# Fitting a minibinder to an archaeal nucleoside 2-deoxyribosyltransferase

This site on an archaeal nucleoside 2-deoxyribosyltransferase posed a mixed chemical problem: hydrophobic side chains lay beside exposed backbone and charges of both signs. A binder had to cover the greasy surface without depriving polar groups of partners.

Target sequence: MADMGCRHKIYLSGPLFSAGEIAWGRELSSFLRERLANAGVQVIWPYELSINQLEPEEIFGENLRALDRCDLMVAILDGPLVDDGTAWEIGRFFLQGKKVLGIRTDIRKAGESERSRVNLMIEFSCLSISSNIDELYSELERQLD

Starting minibinder: SRSPGGLRRLRPADRKGAAHDIVQALKATAEPGQTIHVDLDEGETADAAPEDKQYVVKMASMLLEFNGFTVLEQTDSTITLRRRTDEEEAAR

Predicted complex (target, then binder):
């Protein structure tokens, strides 16, 4: 696969512990890649990193390097609580001044109040939190030059 | 300068985005030790409502402090700041 020169690298953050989580991540990554194929945008989905033979600290290092190479994040916020690894990655991205676009399709609330869908630290670290793929993509297009 | 026809309210995502854009632009272009003045009354935010400019200033200023800048002065629509040198970072 040829490297076509990259204007943006999107890190797709989200939990990867169950078949459902992996299926959702695959669906979203494929959707974005199809829509952005000619836009000079690369999607980095950590599930695809070659880490199977690595020690835990090496896995952490590879994930961290992948995260830091990206200039934009799409974060899957589904679950009874937002995944702690995802929340950690959002915090790092936010402090680097990089944009995080959240997507939460889960109808269960994970925030402190009726007005918050997710924990306050996560909510304010995100530029927006979309409820579905079409909303997410619309916001992503607004953020891409 | 101002647009004819009044002030524009920004969507929450757009004013957050404007703050992030300022941070990334300065990280990419400012030299260590350089003093920079950012004025939201100019450019693409010039016609934004005062409340939205104030939001962008506050958010950008906070993010810039985490990203190697010292904010020297902040008003409702402007930021004056300096990119820290390696020596200044080591002394913090």
């Amino acid at each position: 696969m040829a490297d076509m020169g990259c204007r943006h690298k999107i890190y797709l953050s989200g939990p990867l512990f169950s078949a459902g989580e992996i299926a959702w991540g695959r669906e979203l990554s494929s959707f974005l890649r199809e829509r952005l194929a000619n836009a000079g945008v690369q999607v980095i989905w950590p599930y695809e990193l070659s880490i199977n033979q690595l020690e835990p600290e090496e896995i952490f290092g590879e994930n961290l390097r992948a995260l830091d190479r990206c200039d934009l994040m799409v974060a899957i916020l589904d679950g009874p609580l937002v995944d702690d690894g995802t929340a950690w990655e959002i915090g790092r991205f936010f402090l680097q001044g990089k944009k995080v676009l959240g997507i939460r399709t889960d109808i269960r609330k994970a925030g402190e109040s009726e007005r918050s869908r997710v924990n306050l630290m996560i909510e304010f670290s995100c530029l927006s939190i979309s409820s579905n793929i079409d909303e997410l993509y619309s916001e992503l297009e607004r953020q891409l030059d | 300068s101002r647009s004819p026809g009044g002030l524009r309210r920004l969507r929450p995502a757009d004013r957050k985005g404007a703050a992030h854009d300022i941070v990334q632009a300065l990280k990419a272009t400012a030299e260590p030790g350089q003093t920079i003045h950012v004025d939201l009354d100019e450019g693409e935010t010039a016609d934004a409502a005062p409340e939205d400019k104030q939001y962008v200033v506050k958010m950008a200023s906070m993010l810039l402090e985490f990203n190697g800048f010292t904010v020297l002065e902040q008003t409702d629509s402007t930021i004056t700041l300096r990119r820290r040198t390696d020596e200044e970072e080591a002394a913090r």

The binder met the site mainly through two helices. It had 92 residues, so every higher residue number below belongs to the target. Each mutant was made from, and compared with, the best design so far, called the parent sequence. All structures and binding effects were computed predictions, not experimental findings.

## The helices and the arginine loop

The first mutant combined p.Asp14Leu and p.Leu63Ile. In helix 1, Asp14 had formed a salt bridge with target Arg142, close to Glu139; in helix 2, Leu63 had rested against Phe94. With both mutations in place, the binder was predicted to bind far worse. No reliable pose emerged, and either the lost charge or isoleucine's branching could have been responsible.

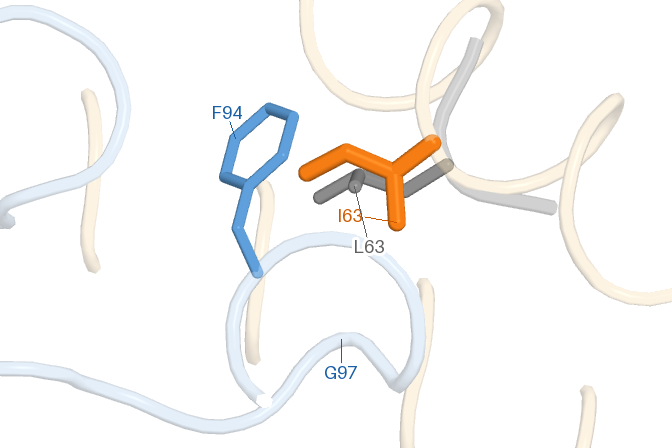
The p.Leu63Ile site, with the old side chain gray, the new one orange, and target Phe94 and Gly97 blue. Dashes in these pictures mark polar contacts in a single prediction; the text goes by what most predictions agree on, which may be fewer bonds.

In helix 1, p.Asp21Ala replaced the salt-bridge partner of target Lys99. Predicted affinity sank far below that of the parent sequence. The mutant could not be placed confidently, but alanine cannot pair with lysine, suggesting that the bridge mattered.

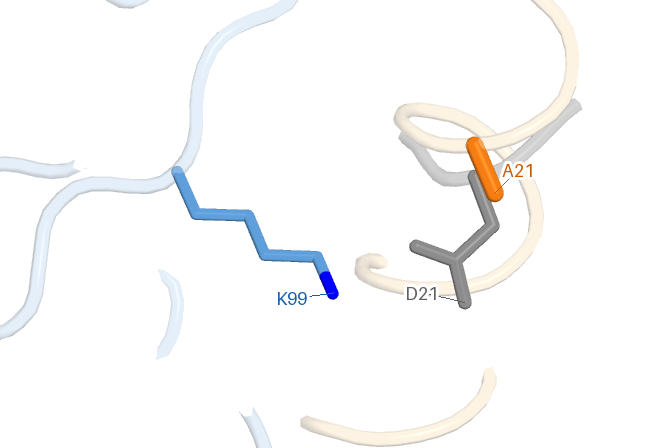
The p.Asp21Ala site beside target Lys99.

The mutation p.His20Asp changed a helix 1 residue that touched target Phe94, Gly97 and Lys99 and hydrogen-bonded to the Gly97 backbone. Of the two designs, the parent sequence was the better predicted binder. Aspartate lost the hydrogen bond and the Phe94 contact, although binder Val23 now reached Gly97. A short carboxylate probably covered this partly hydrophobic surface poorly.

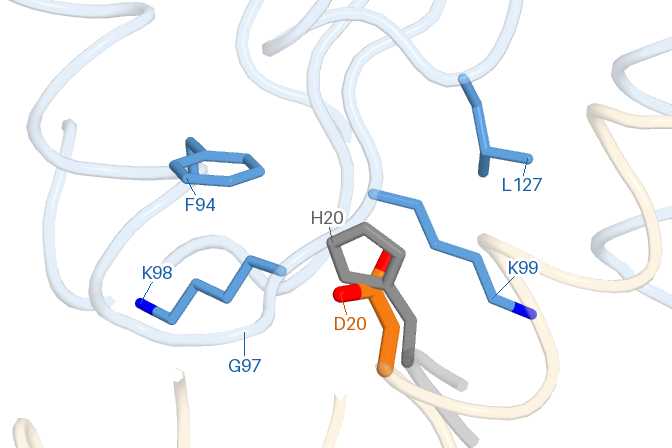
The p.His20Asp site with target Phe94, Gly97, Lys98, Lys99 and Leu127.

In the loop before helix 1, p.Arg11Lys replaced an arginine that bridged to target Glu139 and lay against Arg142 despite their like charges. Modelled recognition was far poorer than in the parent sequence. Lysine held no steady contact, suggesting that charge alone could not replace arginine's reach and flat guanidinium group.

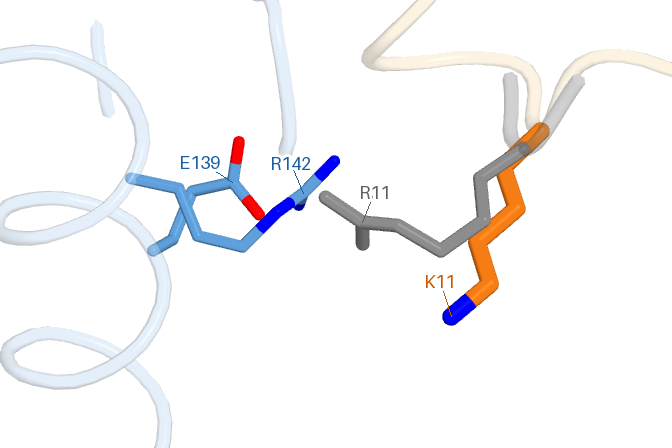
The p.Arg11Lys site with target Glu139 and Arg142.

Next, p.Asp14Glu accompanied p.Lys16Arg in helix 1. Asp14 had paired with target Arg142, while Lys16 had hydrogen-bonded to the Cys126 backbone and touched Leu127. With these mutations, the binder was expected to bind far worse. No dependable pose was found. Both charges were conserved, so geometry at one or both positions probably mattered.

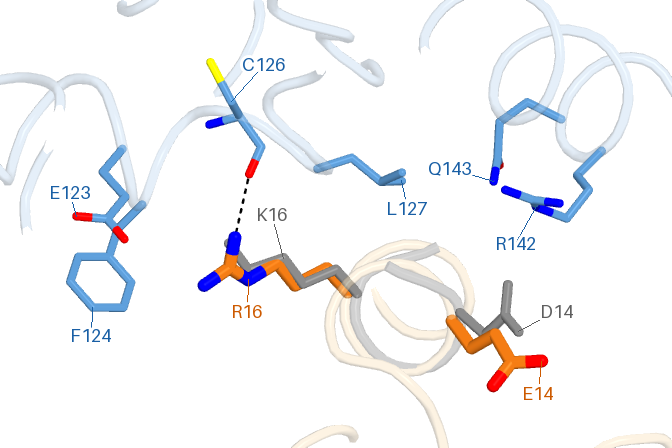
The p.Asp14Glu and p.Lys16Arg sites near target Phe124, Cys126, Leu127 and Arg142.

Also in helix 1, p.Ala13Glu and p.Lys27Thr replaced an alanine against target Leu127 and a lysine hydrogen-bonded to the Gln96 backbone. Computed affinity fell far below that of the parent sequence. Glu13 touched Leu127, Ser128 and Glu139, Thr27 found no lasting partner, and binder Val23 and Gln24 settled against Gly97. Repulsion from Glu139, the missing hydrogen bond, or both could explain the decline.

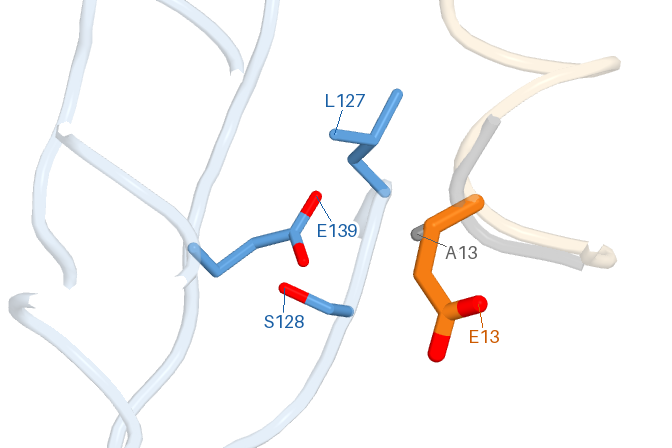
The p.Ala13Glu site with target Leu127, Ser128 and Glu139.

## Around target Leu127

The mutation p.Gly17Ala added a methyl group where helix 1 only grazed target Lys99, Leu127 and Gln143. Of the two designs, the mutant was the better predicted binder, and it replaced the starting design as the parent sequence. Ala17 nestled against Leu127, plausibly filling a small gap while also steadying the helix.

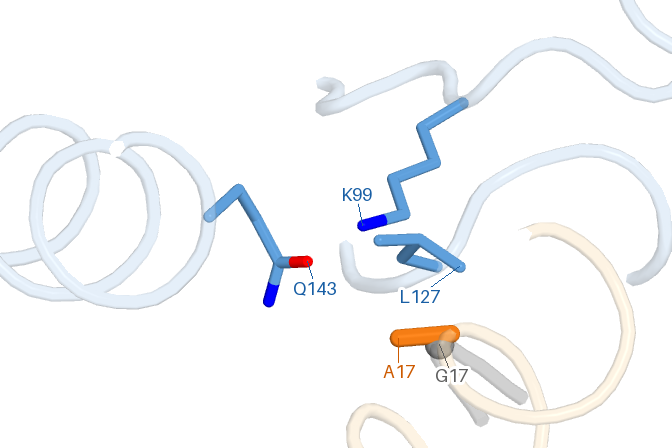
The p.Gly17Ala site with target Lys99, Leu127 and Gln143.

Then p.Ala17Arg exchanged that methyl contact with target Leu127 for a long, charged side chain. Predicted recognition was far poorer than in the parent sequence. No trustworthy pose resulted; arginine may have been too large, or repelled by nearby Lys99.

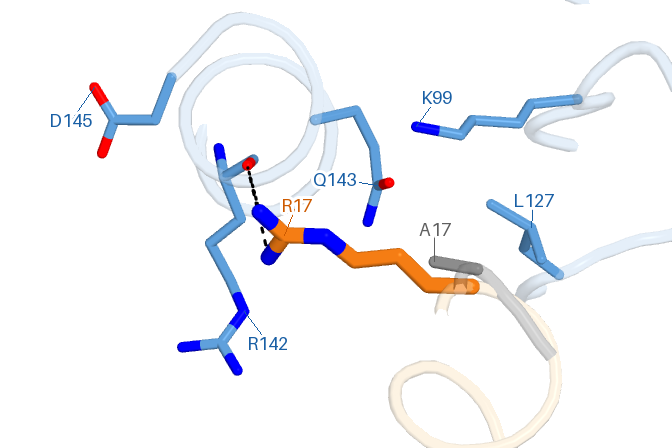
The p.Ala17Arg site with target Lys99, Leu127, Arg142, Gln143 and Asp145.

The pair p.Arg11Val and p.Ala13Ile altered the arginine at target Glu139 and Arg142 and the alanine at Leu127. With both present, the binder was predicted to bind far worse. Its placement was uncertain. Valine could not form the salt bridge, and isoleucine might have crowded Leu127, but these effects were not separated.

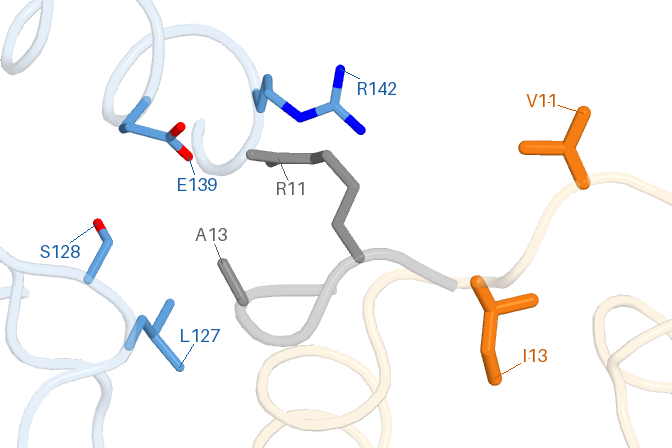
The p.Arg11Val and p.Ala13Ile mutant laid onto the earlier design's pose, with target Leu127, Ser128, Glu139 and Arg142.

Another mutant joined p.Lys16Trp with p.Phe66Val. Lys16 by now hydrogen-bonded to the backbones of target Phe124 and Cys126 and touched Leu127; Phe66, in helix 2, leaned on Leu95. Modelled affinity dropped far below that of the parent sequence. No clear pose emerged, leaving lost hydrogen bonds and reduced hydrophobic cover as possible causes.

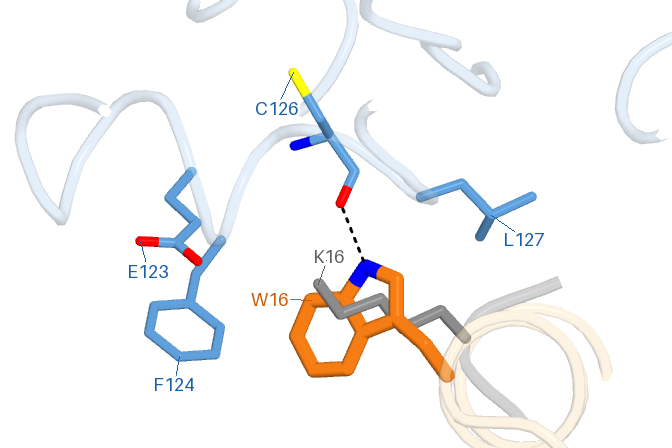
The p.Lys16Trp site with target Glu123, Phe124, Cys126 and Leu127.

## Helix 2 and the interface margins

In strand 2, p.Thr70Asp changed a residue without a stable target contact. Neither design was the better predicted binder, and the parent sequence was retained. Aspartate also made no steady contact, which probably explained the indifference.

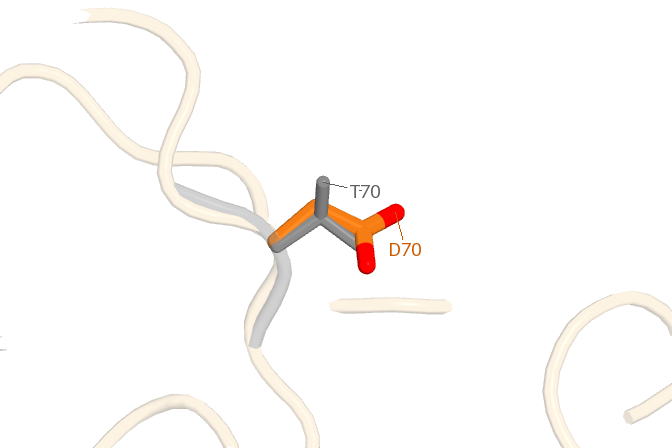
The p.Thr70Asp site, with no target residue near enough to draw.

The mutation p.Leu63Tyr enlarged a side chain lying against target Phe94 and Gly97. Computed recognition was far poorer than in the parent sequence. The complex could not be modelled confidently, but a rigid phenol may not have fitted the space that suited leucine.

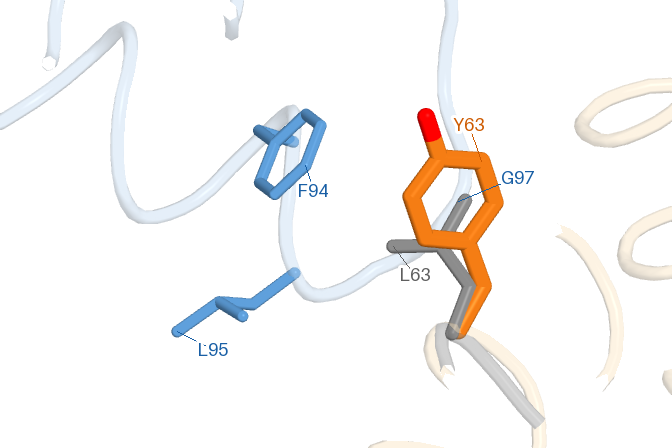
The p.Leu63Tyr site with target Phe94, Leu95 and Gly97.

Back in the loop, p.Arg11Gln substituted a neutral amide for the arginine contacting target Glu139 and Arg142. With it, the binder was expected to bind far worse. Glutamine, like lysine, kept no steady contact, again suggesting a need for arginine's particular shape and charge.

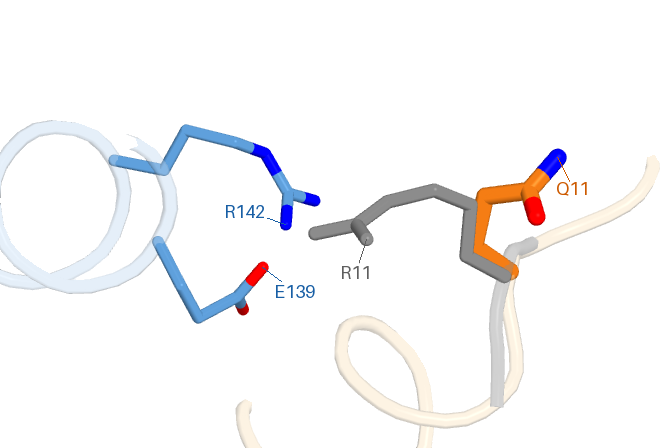
The p.Arg11Gln site with target Glu139 and Arg142.

In helix 2, p.Phe66Tyr added a hydroxyl to the ring touching target Leu95. Predicted affinity rose above that of the parent sequence, and the mutation was carried forward. Tyr66 still touched Leu95, so the contacts did not explain the gain.

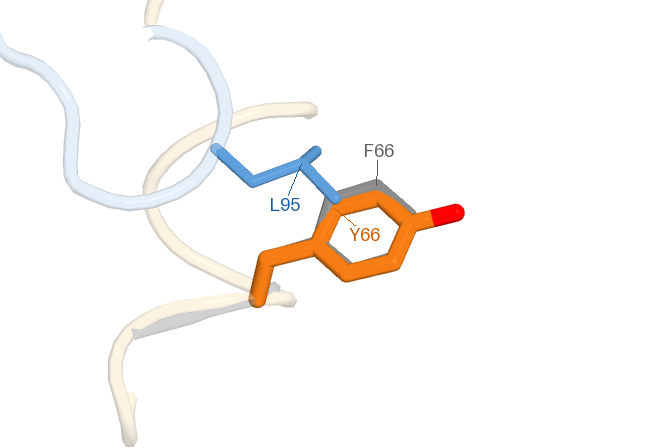
The p.Phe66Tyr site beside target Leu95.

## Target Phe94 and the neighbouring loops

The mutations p.His20Arg and p.Leu63Val came together. His20 had touched target Phe94 and Gly97 through Lys99, hydrogen-bonding to the Gly97 backbone; Leu63 had contacted Phe94. Of the two designs, the parent sequence was the better predicted binder. Arg20 additionally reached Leu127 and hydrogen-bonded instead to the Lys98 and Ser125 backbones, but Val63 only skimmed the target, and binder Lys16 lost its bond to Phe124. These losses may have outweighed the gains, though neither mutation was isolated.

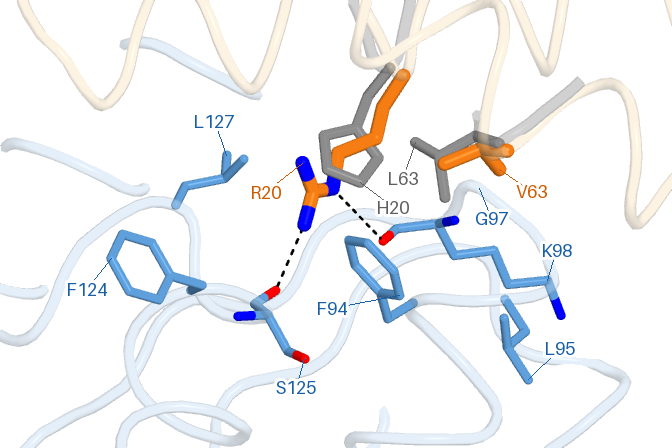
The p.His20Arg and p.Leu63Val sites near target Phe94, Gly97, Lys98, Ser125 and Leu127.

Next, p.His20Phe put a nonpolar ring in place of the same histidine against target Phe94 and the Gly97 loop. Modelled recognition was about equal to that of the parent sequence, which was kept. Phe20 touched Phe94, Gly97, Lys99 and Leu127 without a hydrogen bond. Taken with the aspartate result, this suggested that ring packing could compensate for that bond.

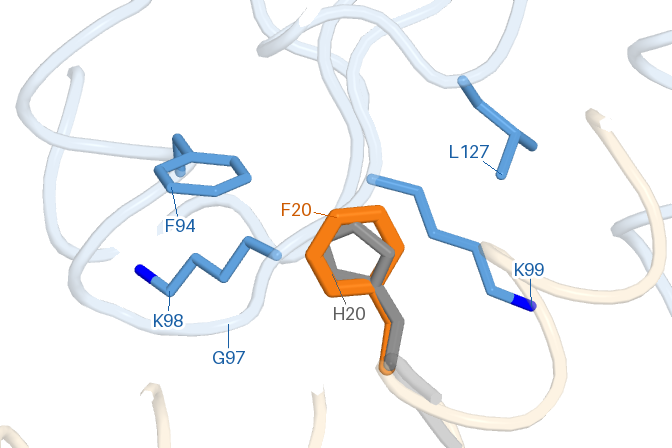
The p.His20Phe site with target Phe94, Gly97, Lys98, Lys99 and Leu127.

On its own, p.Lys16Trp replaced the lysine that touched target Leu127 and bonded to the Phe124 and Cys126 backbones. With tryptophan there, the binder was predicted to bind far worse. No credible pose was obtained. This mutation was thus damaging without p.Phe66Val, probably because a bulky indole could not mimic an ammonium group among backbone carbonyls.

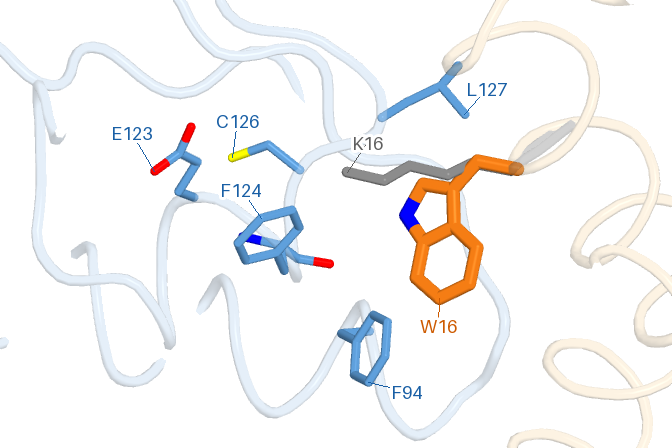
The p.Lys16Trp site with target Phe94, Glu123, Phe124, Cys126 and Leu127.

The pair p.Gln24Met and p.Met59Leu spanned both helices. Gln24 had touched target Gly97 and hydrogen-bonded to the Gln96 and Gly97 backbones; Met59 had rested on Phe94. Computed affinity climbed above that of the parent sequence, and both mutations were kept. Met24 gave up the hydrogen bonds and lay along Gly97 and Lys98, while Leu59 contacted both Phe94 and Phe124. Broader nonpolar packing plausibly helped, but neither mutation could be credited alone.

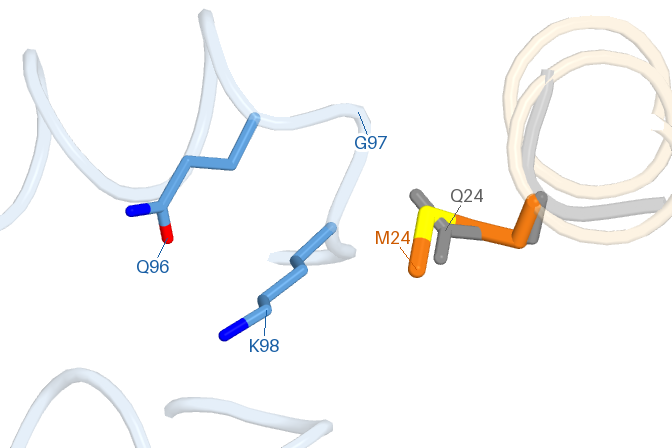
The p.Gln24Met site with target Gln96, Gly97 and Lys98.

## The whole interface

The best design carried p.Gly17Ala, p.Gln24Met, p.Met59Leu and p.Phe66Tyr. It was predicted to bind far better than the starting design, with a confidently modelled interface.

Final sequence: SRSPGGLRRLRPADRKAAAHDIVMALKATAEPGQTIHVDLDEGETADAAPEDKQYVVKLASMLLEYNGFTVLEQTDSTITLRRRTDEEEAAR

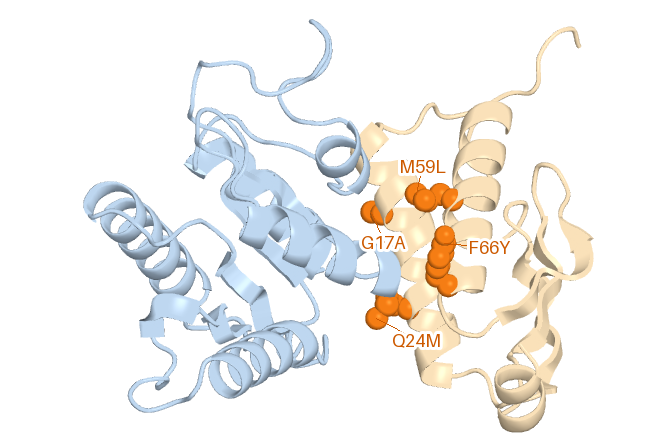
The final complex, with the target pale blue, the binder pale orange, and side chains that differ from the start as orange spheres.

The predictions favored precise polar partners on the binder: Arg11 for target Glu139, Asp21 for Lys99, and Lys16 for the Phe124 and Cys126 backbones. Asp14 paired with Arg142, and Lys27 with the Gln96 backbone, although neither was mutated alone.

For packing, they favored a small alanine at binder position 17 against target Leu127, a histidine or phenylalanine ring at 20, leucine at 63 against Phe94, and tyrosine at 66 against Leu95. Met24 and Leu59 were favored as a pair.

They disfavored replacing Arg11, even with lysine, removing the carboxylate at 21, adding one at 20, or introducing the larger side chains tried at 16, 17 and 63. Overall, the preferred binder kept its salt bridges and refined its packing through modest changes in size.